A glutamate on a β-strand of the target, a translation elongation factor EFTu/EF1A C-terminal domain-containing protein from Gammaproteobacteria, marked the site addressed by a 115-residue nanobody. All structures were modelled, and the effect of each mutation on binding was assessed by computation rather than measured.

Target sequence: MNNQREPDVEALVTYLSTEDGGRKSAMYEGFSPNHLVRDDYLTSGRHEFLDKDVVYPGDTVRVNVWFITPGVYPNTLWVGREISVQEAGHVIGTAGITKIYNKVLEKSS

Starting nanobody: EVQLVESGGGLVQAGESLRLSCAASGSLGRIAEAGWYRQPPGKQREGVAAIFMSGTTNYAESVKGRFAISKANAKNTVYLQMNSLRPEDTAVYYCKVSTGRGNYWGQGTQVTVSS

Predicted structure:
Amino acid sequence: MNNQREPDVEALVTYLSTEDGGRKSAMYEGFSPNHLVRDDYLTSGRHEFLDKDVVYPGDTVRVNVWFITPGVYPNTLWVGREISVQEAGHVIGTAGITKIYNKVLEKSS
Amino acid sequence: EVQLVESGGGLVQAGESLRLSCAASGSLGRIAEAGWYRQPPGKQREGVAAIFMSGTTNYAESVKGRFAISKANAKNTVYLQMNSLRPEDTAVYYCKVSTGRGNYWGQGTQVTVSS
């Protein structure tokens, strides 16, 4: 599927290994975990893995992210910010923001 | 089974410093995110500081420049250095640690700052 909207951000995501309590299974295009974008606010976003077709627990990978409601939490992100990635009430990884395409999300000084 | 134990709270004068520690009683596995929250008297608990696997930190605006969160990965311990304390910092301080195995909270430690 050709996505017509640019991603909201690019991030370097480290997924926890299964041994560390991450997922038990591989992740494919369309994987849509939650992200803690500010205190007590989790929001879903679709992950597109760059340079890989399949991602395994324990991998670190460049990821494009499309958040479902980016306009609801403006000015929350900046390049270098790290946020937790969660699924079913558990942390499964962390995302370090490397680029912000959707400027609504970018915290200004 | 695993419990987080806060320590380092107490009564201090405005302008003084305290260092809070939060240590696990057993193995937590790899810490993905750790943070400190506080509940002032008669108010809701609020976030104070967070630190992530990479060492990246976030702070509430009211404590920026005064508080510093850190961790010692080898000890599974999280710290909050609190400088230039003010009476409004008076609260029960809780640590929270998030891992792939779950979220863990400490029991809280009282910090009281008198004028």

Numbering runs sequentially along each chain, not by an antibody scheme. In the starting model that glutamate, target E82, accepted hydrogen bonds from S54 and T56 of the binder's CDR2, while CDR1 rested against target D20 and V91. Each design carried binder mutations made on the best sequence so far, called the parent, and was compared with it.

F52L replaced the CDR2 phenylalanine that lay against target E82 and I83. The design ranked lower, and no reliable complex was obtained. Leucine probably could not cover this stretch of strand as a flat ring did.

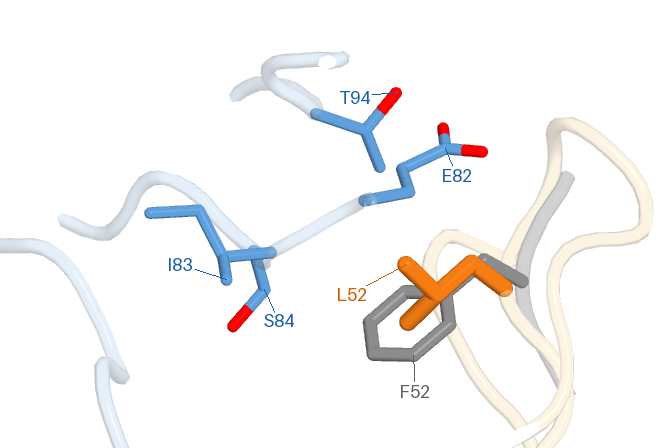
F52L overlaid on the parent's pose near target E82 and I83, with the old side chain gray, the new one orange and target residues blue. Dashes in these pictures mark polar contacts in a single prediction; only those that persist from model to model count as bonds in the text.

N58S shortened a CDR2 asparagine that only grazed target W78, R81 and E82. It was predicted to bind more weakly. Its placement was uncertain, and the asparagine's faint contacts did not explain the loss.

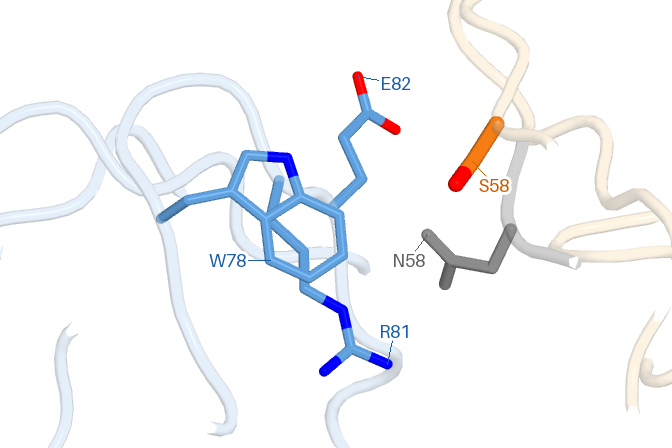
N58S beside target W78, R81 and E82.

A32L enlarged the CDR1 alanine seated on target V91. The mutation was expected to reduce affinity and left the binding mode unresolved. There may have been room for little more than a methyl group.

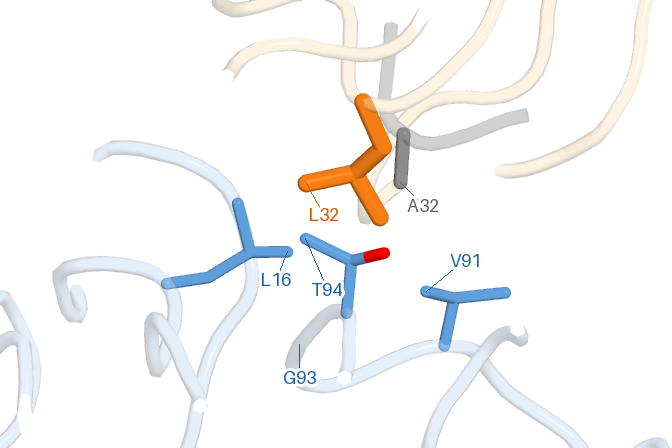
A32L with target L16, V91, G93 and T94.

M53H exchanged the CDR2 methionine that spanned target T14, L16 and T94. This design ranked lower and could not be placed with confidence. A rigid, polar imidazole presumably suited the largely nonpolar patch less well than a flexible thioether chain.

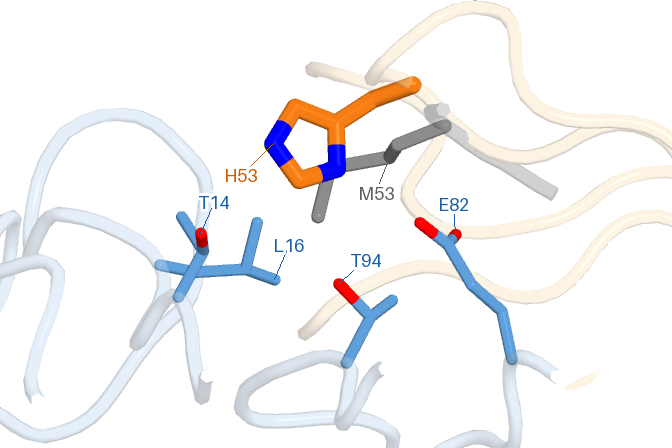
M53H among target T14, L16, E82 and T94.

E33Y put an aromatic ring in place of a CDR1 glutamate in marginal contact with target L36 and S84. Weaker binding was predicted, with no dependable geometry. The ring may have been too bulky.

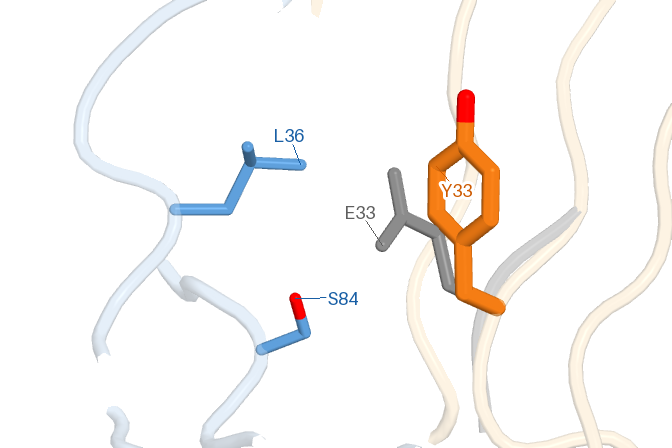
E33Y superimposed on the parent's pose, near target L36 and S84.

A32V+F52N altered both the alanine on target V91 and the ring on target E82 and I83. The pair ranked lower and gave no trustworthy complex. Either crowding or the loss of aromatic packing could have been responsible.

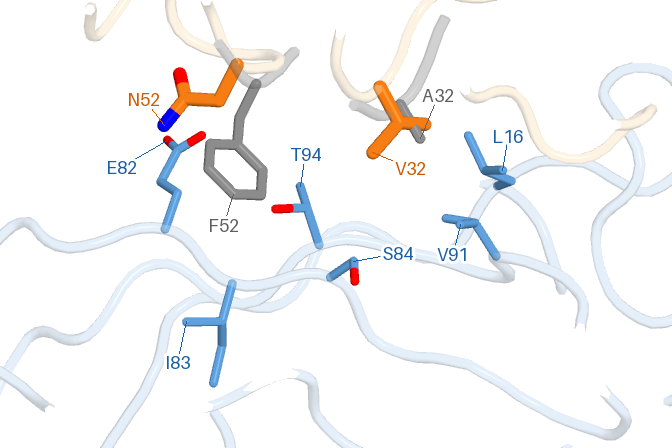
A32V+F52N with target L16, E82, I83 and V91.

A32Y+F52A+S54T changed the same two positions along with the serine hydrogen-bonded to target E82. The combination was expected to reduce affinity, and its orientation was unsettled. A ring at binder position 32 apparently did not make up for the one removed from 52, although the individual effects were not separable.

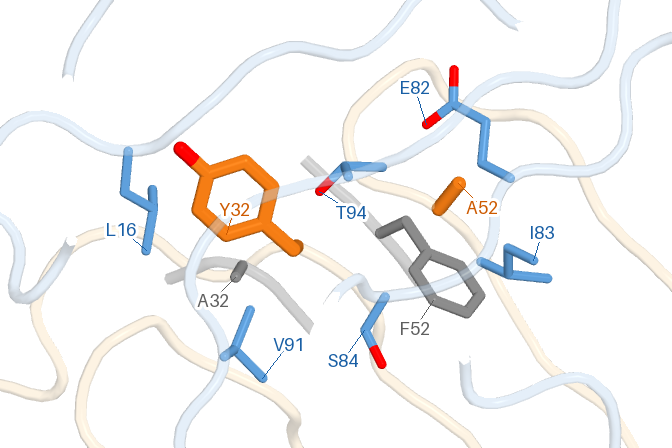
A32Y and F52A near target L16, E82, I83 and V91.

T99E+G100N modified CDR3, where the threonine brushed target V91 and the glycine lay loosely among target L16, D20, G21, H90 and V91. The design was predicted to bind more weakly and lacked a well-defined pose. A side chain at 100 may have crowded the loop, or the new carboxylate may have been repelled by target D20.

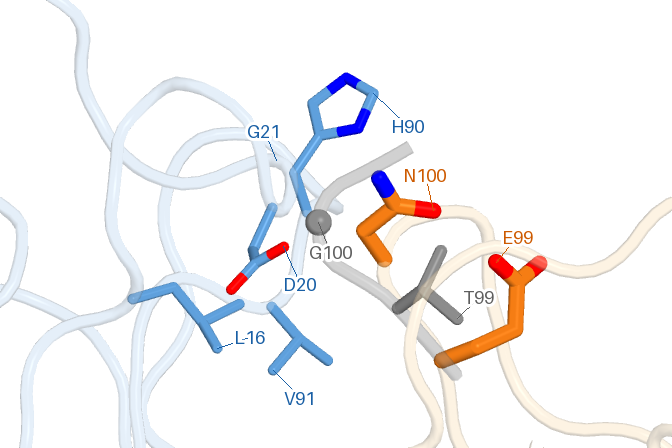
T99E+G100N beside target L16, D20, G21, H90 and V91.

F52R+G100A substituted a cation for the ring on target E82 and I83, and added a methyl group to the glycine near target H90. It ranked lower. No credible complex emerged to support an arginine salt bridge with target E82, and lost packing or reduced loop flexibility could each have contributed.

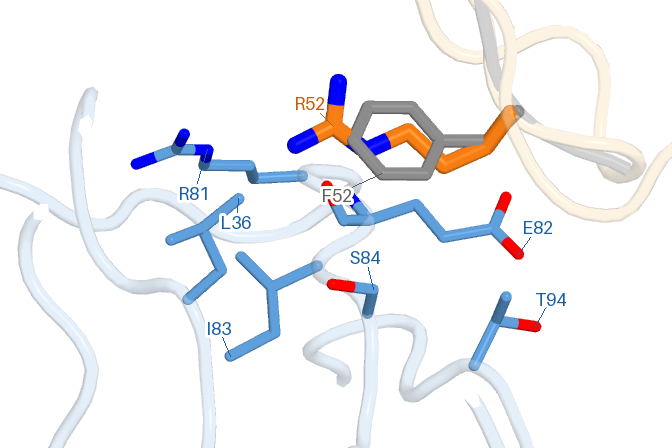
F52R laid onto the parent's pose, with target R81, E82, I83 and S84.

R101Y replaced a CDR3 arginine that made only glancing contact with target E19, D20 and H90. The mutation was expected to enhance affinity, and this design became the parent. The tyrosine lay against target D20 and G21 and hydrogen-bonded to the backbone of target E19. Although this loop was acidic, the arginine had formed no salt bridge there, and the exposed main chain around a glycine probably offered more to a flat ring bearing a hydroxyl.

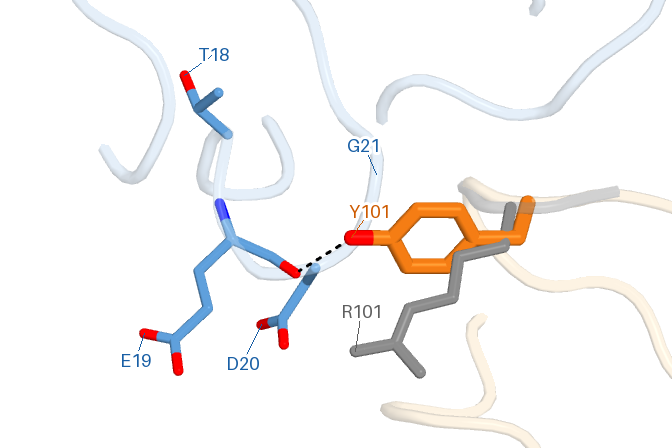
R101Y at the target loop of T18, E19, D20 and G21.

G100P+Y101N changed that tyrosine and the preceding glycine, whose backbone was hydrogen-bonded to target H90 in the new parent. Much weaker binding was predicted, and the complex was poorly defined. Proline restricts the backbone and has no amide hydrogen, so it may have broken that bond, while asparagine was unlikely to reproduce the ring's packing.

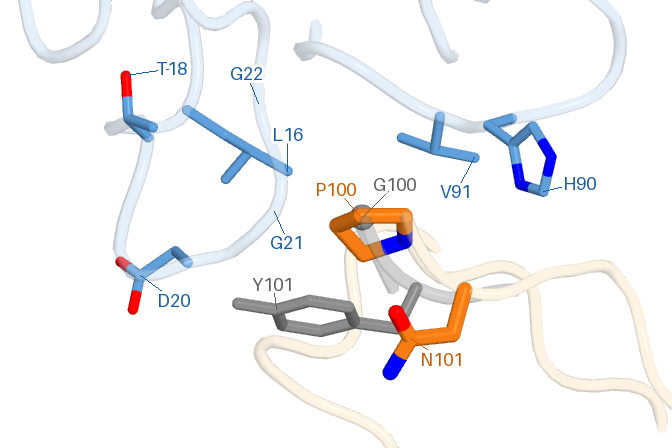
G100P+Y101N with target D20, G21, H90 and V91.

T99S removed a methyl group from the threonine at the fringe of target V91. The design ranked lower. Serine kept the same slight contact, but binder M53 no longer packed against target T94, and binder K64 moved away from the like-charged target K107. The branched threonine may have helped to shape CDR3 and so to seat the nanobody as a whole.

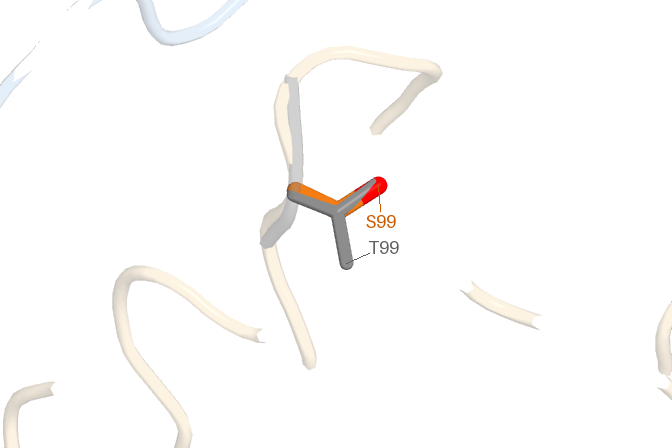
T99S, with no target residue near enough to be drawn.

E33D shortened the glutamate that skimmed target L36 and S84. It was expected to reduce affinity sharply, and no reliable pose was found. Such sparse contacts did not account for so large an effect.

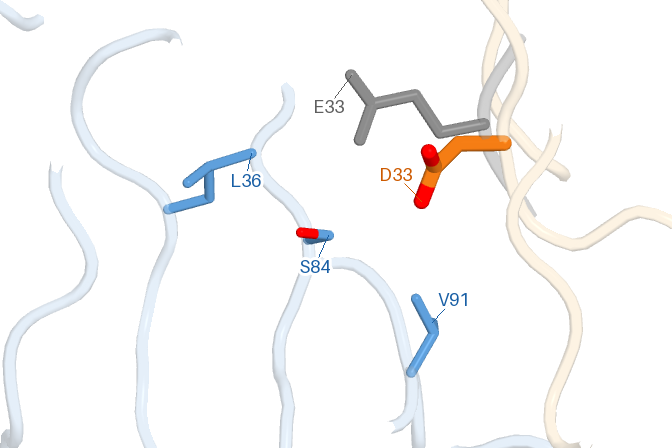
E33D near target L36, S84 and V91.

S54D+G100T altered the serine bonded to target E82 and the glycine whose backbone was bonded to target H90. This design ranked far lower, with no convincing arrangement of the chains. Aspartate would have set one carboxylate against another, and threonine may have been too large for the glycine's place.

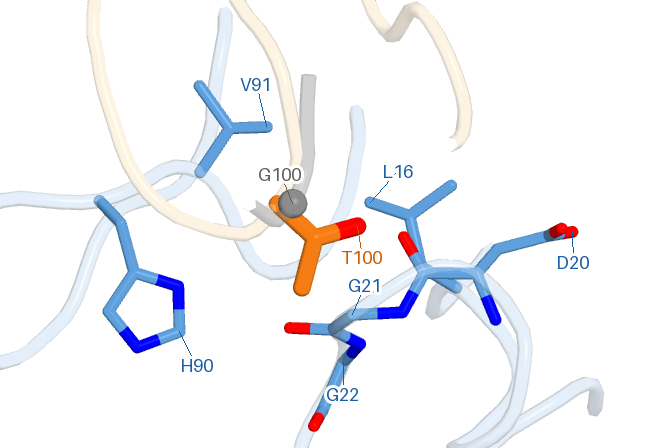
G100T overlaid on the parent's pose, among target L16, D20, G21, H90 and V91.

T99Y introduced a large ring at the threonine that lightly touched target V91. The variant was predicted to bind far more weakly and could not be positioned reliably. Together with T99S, this suggested that threonine's compact, branched shape mattered more than its direct contact.

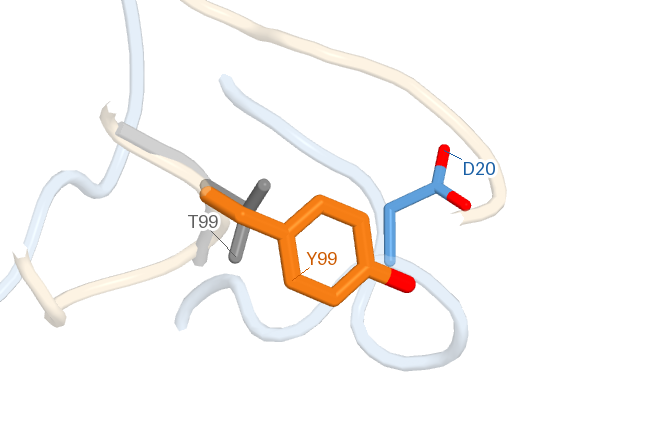
T99Y placed on the parent's pose, near target D20.

S54T+S98M enlarged two serines, one hydrogen-bonded to target E82 and the other, in CDR3, scarcely reaching target V91. The design ranked higher, and both mutations were carried forward. Binder T54 kept the hydrogen bond and also packed against target E82, while binder M98 settled on target V91. Elsewhere, binder M53 reached target G93 and binder Y101 gained a hydrogen bond to the backbone of target G21. Target K107 lost both a salt bridge with binder E61 and its proximity to binder K64. Fuller nonpolar packing was the likely benefit, though neither mutation was tested alone. The earlier loss with S54T probably reflected its partners, A32Y and F52A.

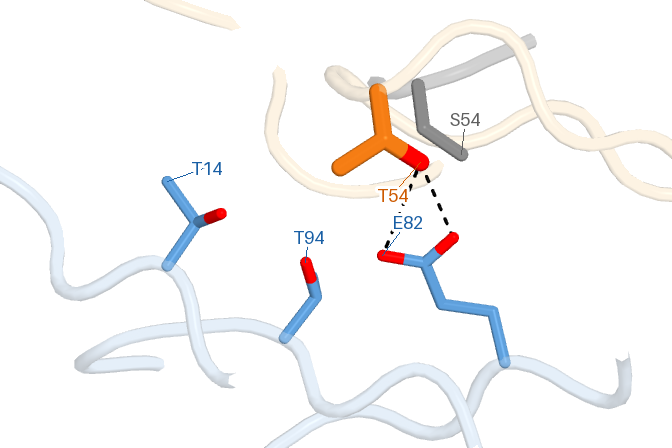
S54T with target T14, E82 and T94.

E33V+T56V+N58E replaced the glutamate bordering target S84, the threonine that packed against and hydrogen-bonded to target E82, and the asparagine at the edge of target W78, R81 and E82. The design was predicted to bind more tightly and became the parent. Binder E58 formed a salt bridge with target R81 and lay against target W78. Binder V56 gave up the hydrogen bond but stayed on target E82, and binder V33 only skirted target S84 and T94. The new charge pair was a plausible contributor, as was removing an unpaired carboxylate at 33, but no mutation was isolated.

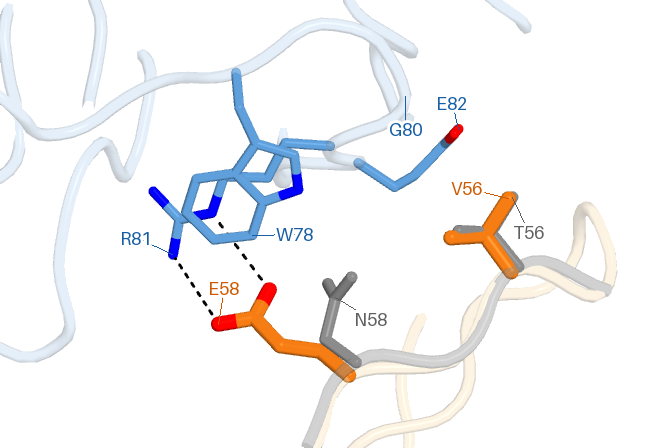
N58E and T56V beside target W78, G80, R81 and E82.

F52Y+T99G+Y101S changed the phenylalanine on target E82, I83 and T94, the threonine near target V91, and the tyrosine engaged with target E19 to G21. It ranked far lower and yielded no secure pose. Loss of the ring at 101, a looser CDR3 or an added hydroxyl at 52 could each have played a part.

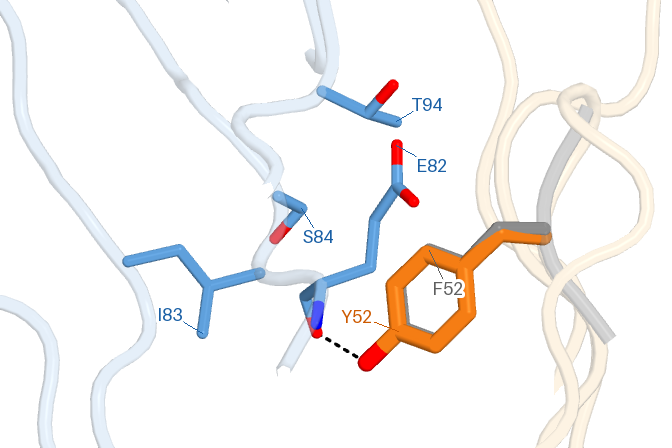
F52Y with target E82, I83, S84 and T94.

The best design overall carried E33V+S54T+T56V+N58E+S98M+R101Y. It ranked far higher than the starting nanobody, and its interface was modelled with confidence.

Final nanobody: EVQLVESGGGLVQAGESLRLSCAASGSLGRIAVAGWYRQPPGKQREGVAAIFMTGVTEYAESVKGRFAISKANAKNTVYLQMNSLRPEDTAVYYCKVMTGYGNYWGQGTQVTVSS

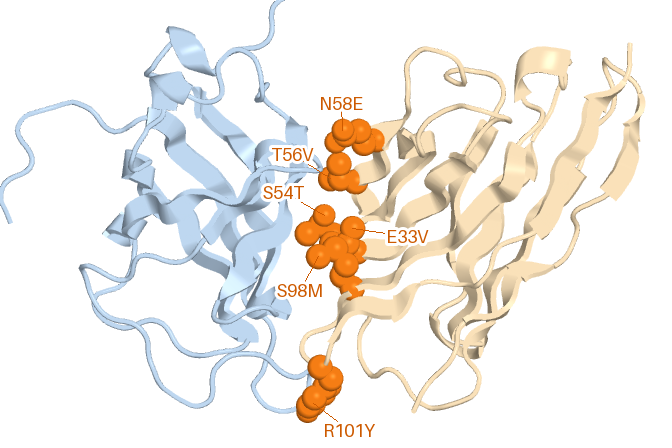
The final complex, with the target pale blue, the binder pale orange and side chains that differ from the start as orange spheres.

The predictions favored a binder that covered the target's strands with nonpolar side chains and added well-placed polar contacts. In CDR2 this meant phenylalanine at 52 over target E82, I83 and T94, and methionine at 53 across target T14, L16, G93 and T94. Target E82 was best accompanied by a small hydroxyl-bearing residue at binder position 54 and a branched one at 56, and target R81 and W78 by glutamate at 58. Binder A32 and M98 flanked target V91. Binder G100 bonded through its backbone to target H90, and Y101 engaged the main chain of the target's E19 to G21 loop, with binder R30 resting on target D20. Threonine remained preferred at binder position 99, and valine was accommodated at 33, although both made little contact.

The predictions disfavored leucine at binder position 52, histidine at 53, serine at 58, leucine at 32, tyrosine or aspartate at 33, and serine or tyrosine at 99. On the less direct evidence of combined mutations, they also argued against other replacements of A32 or F52, an acid at 54, a side chain at 100, and a small polar residue at 101.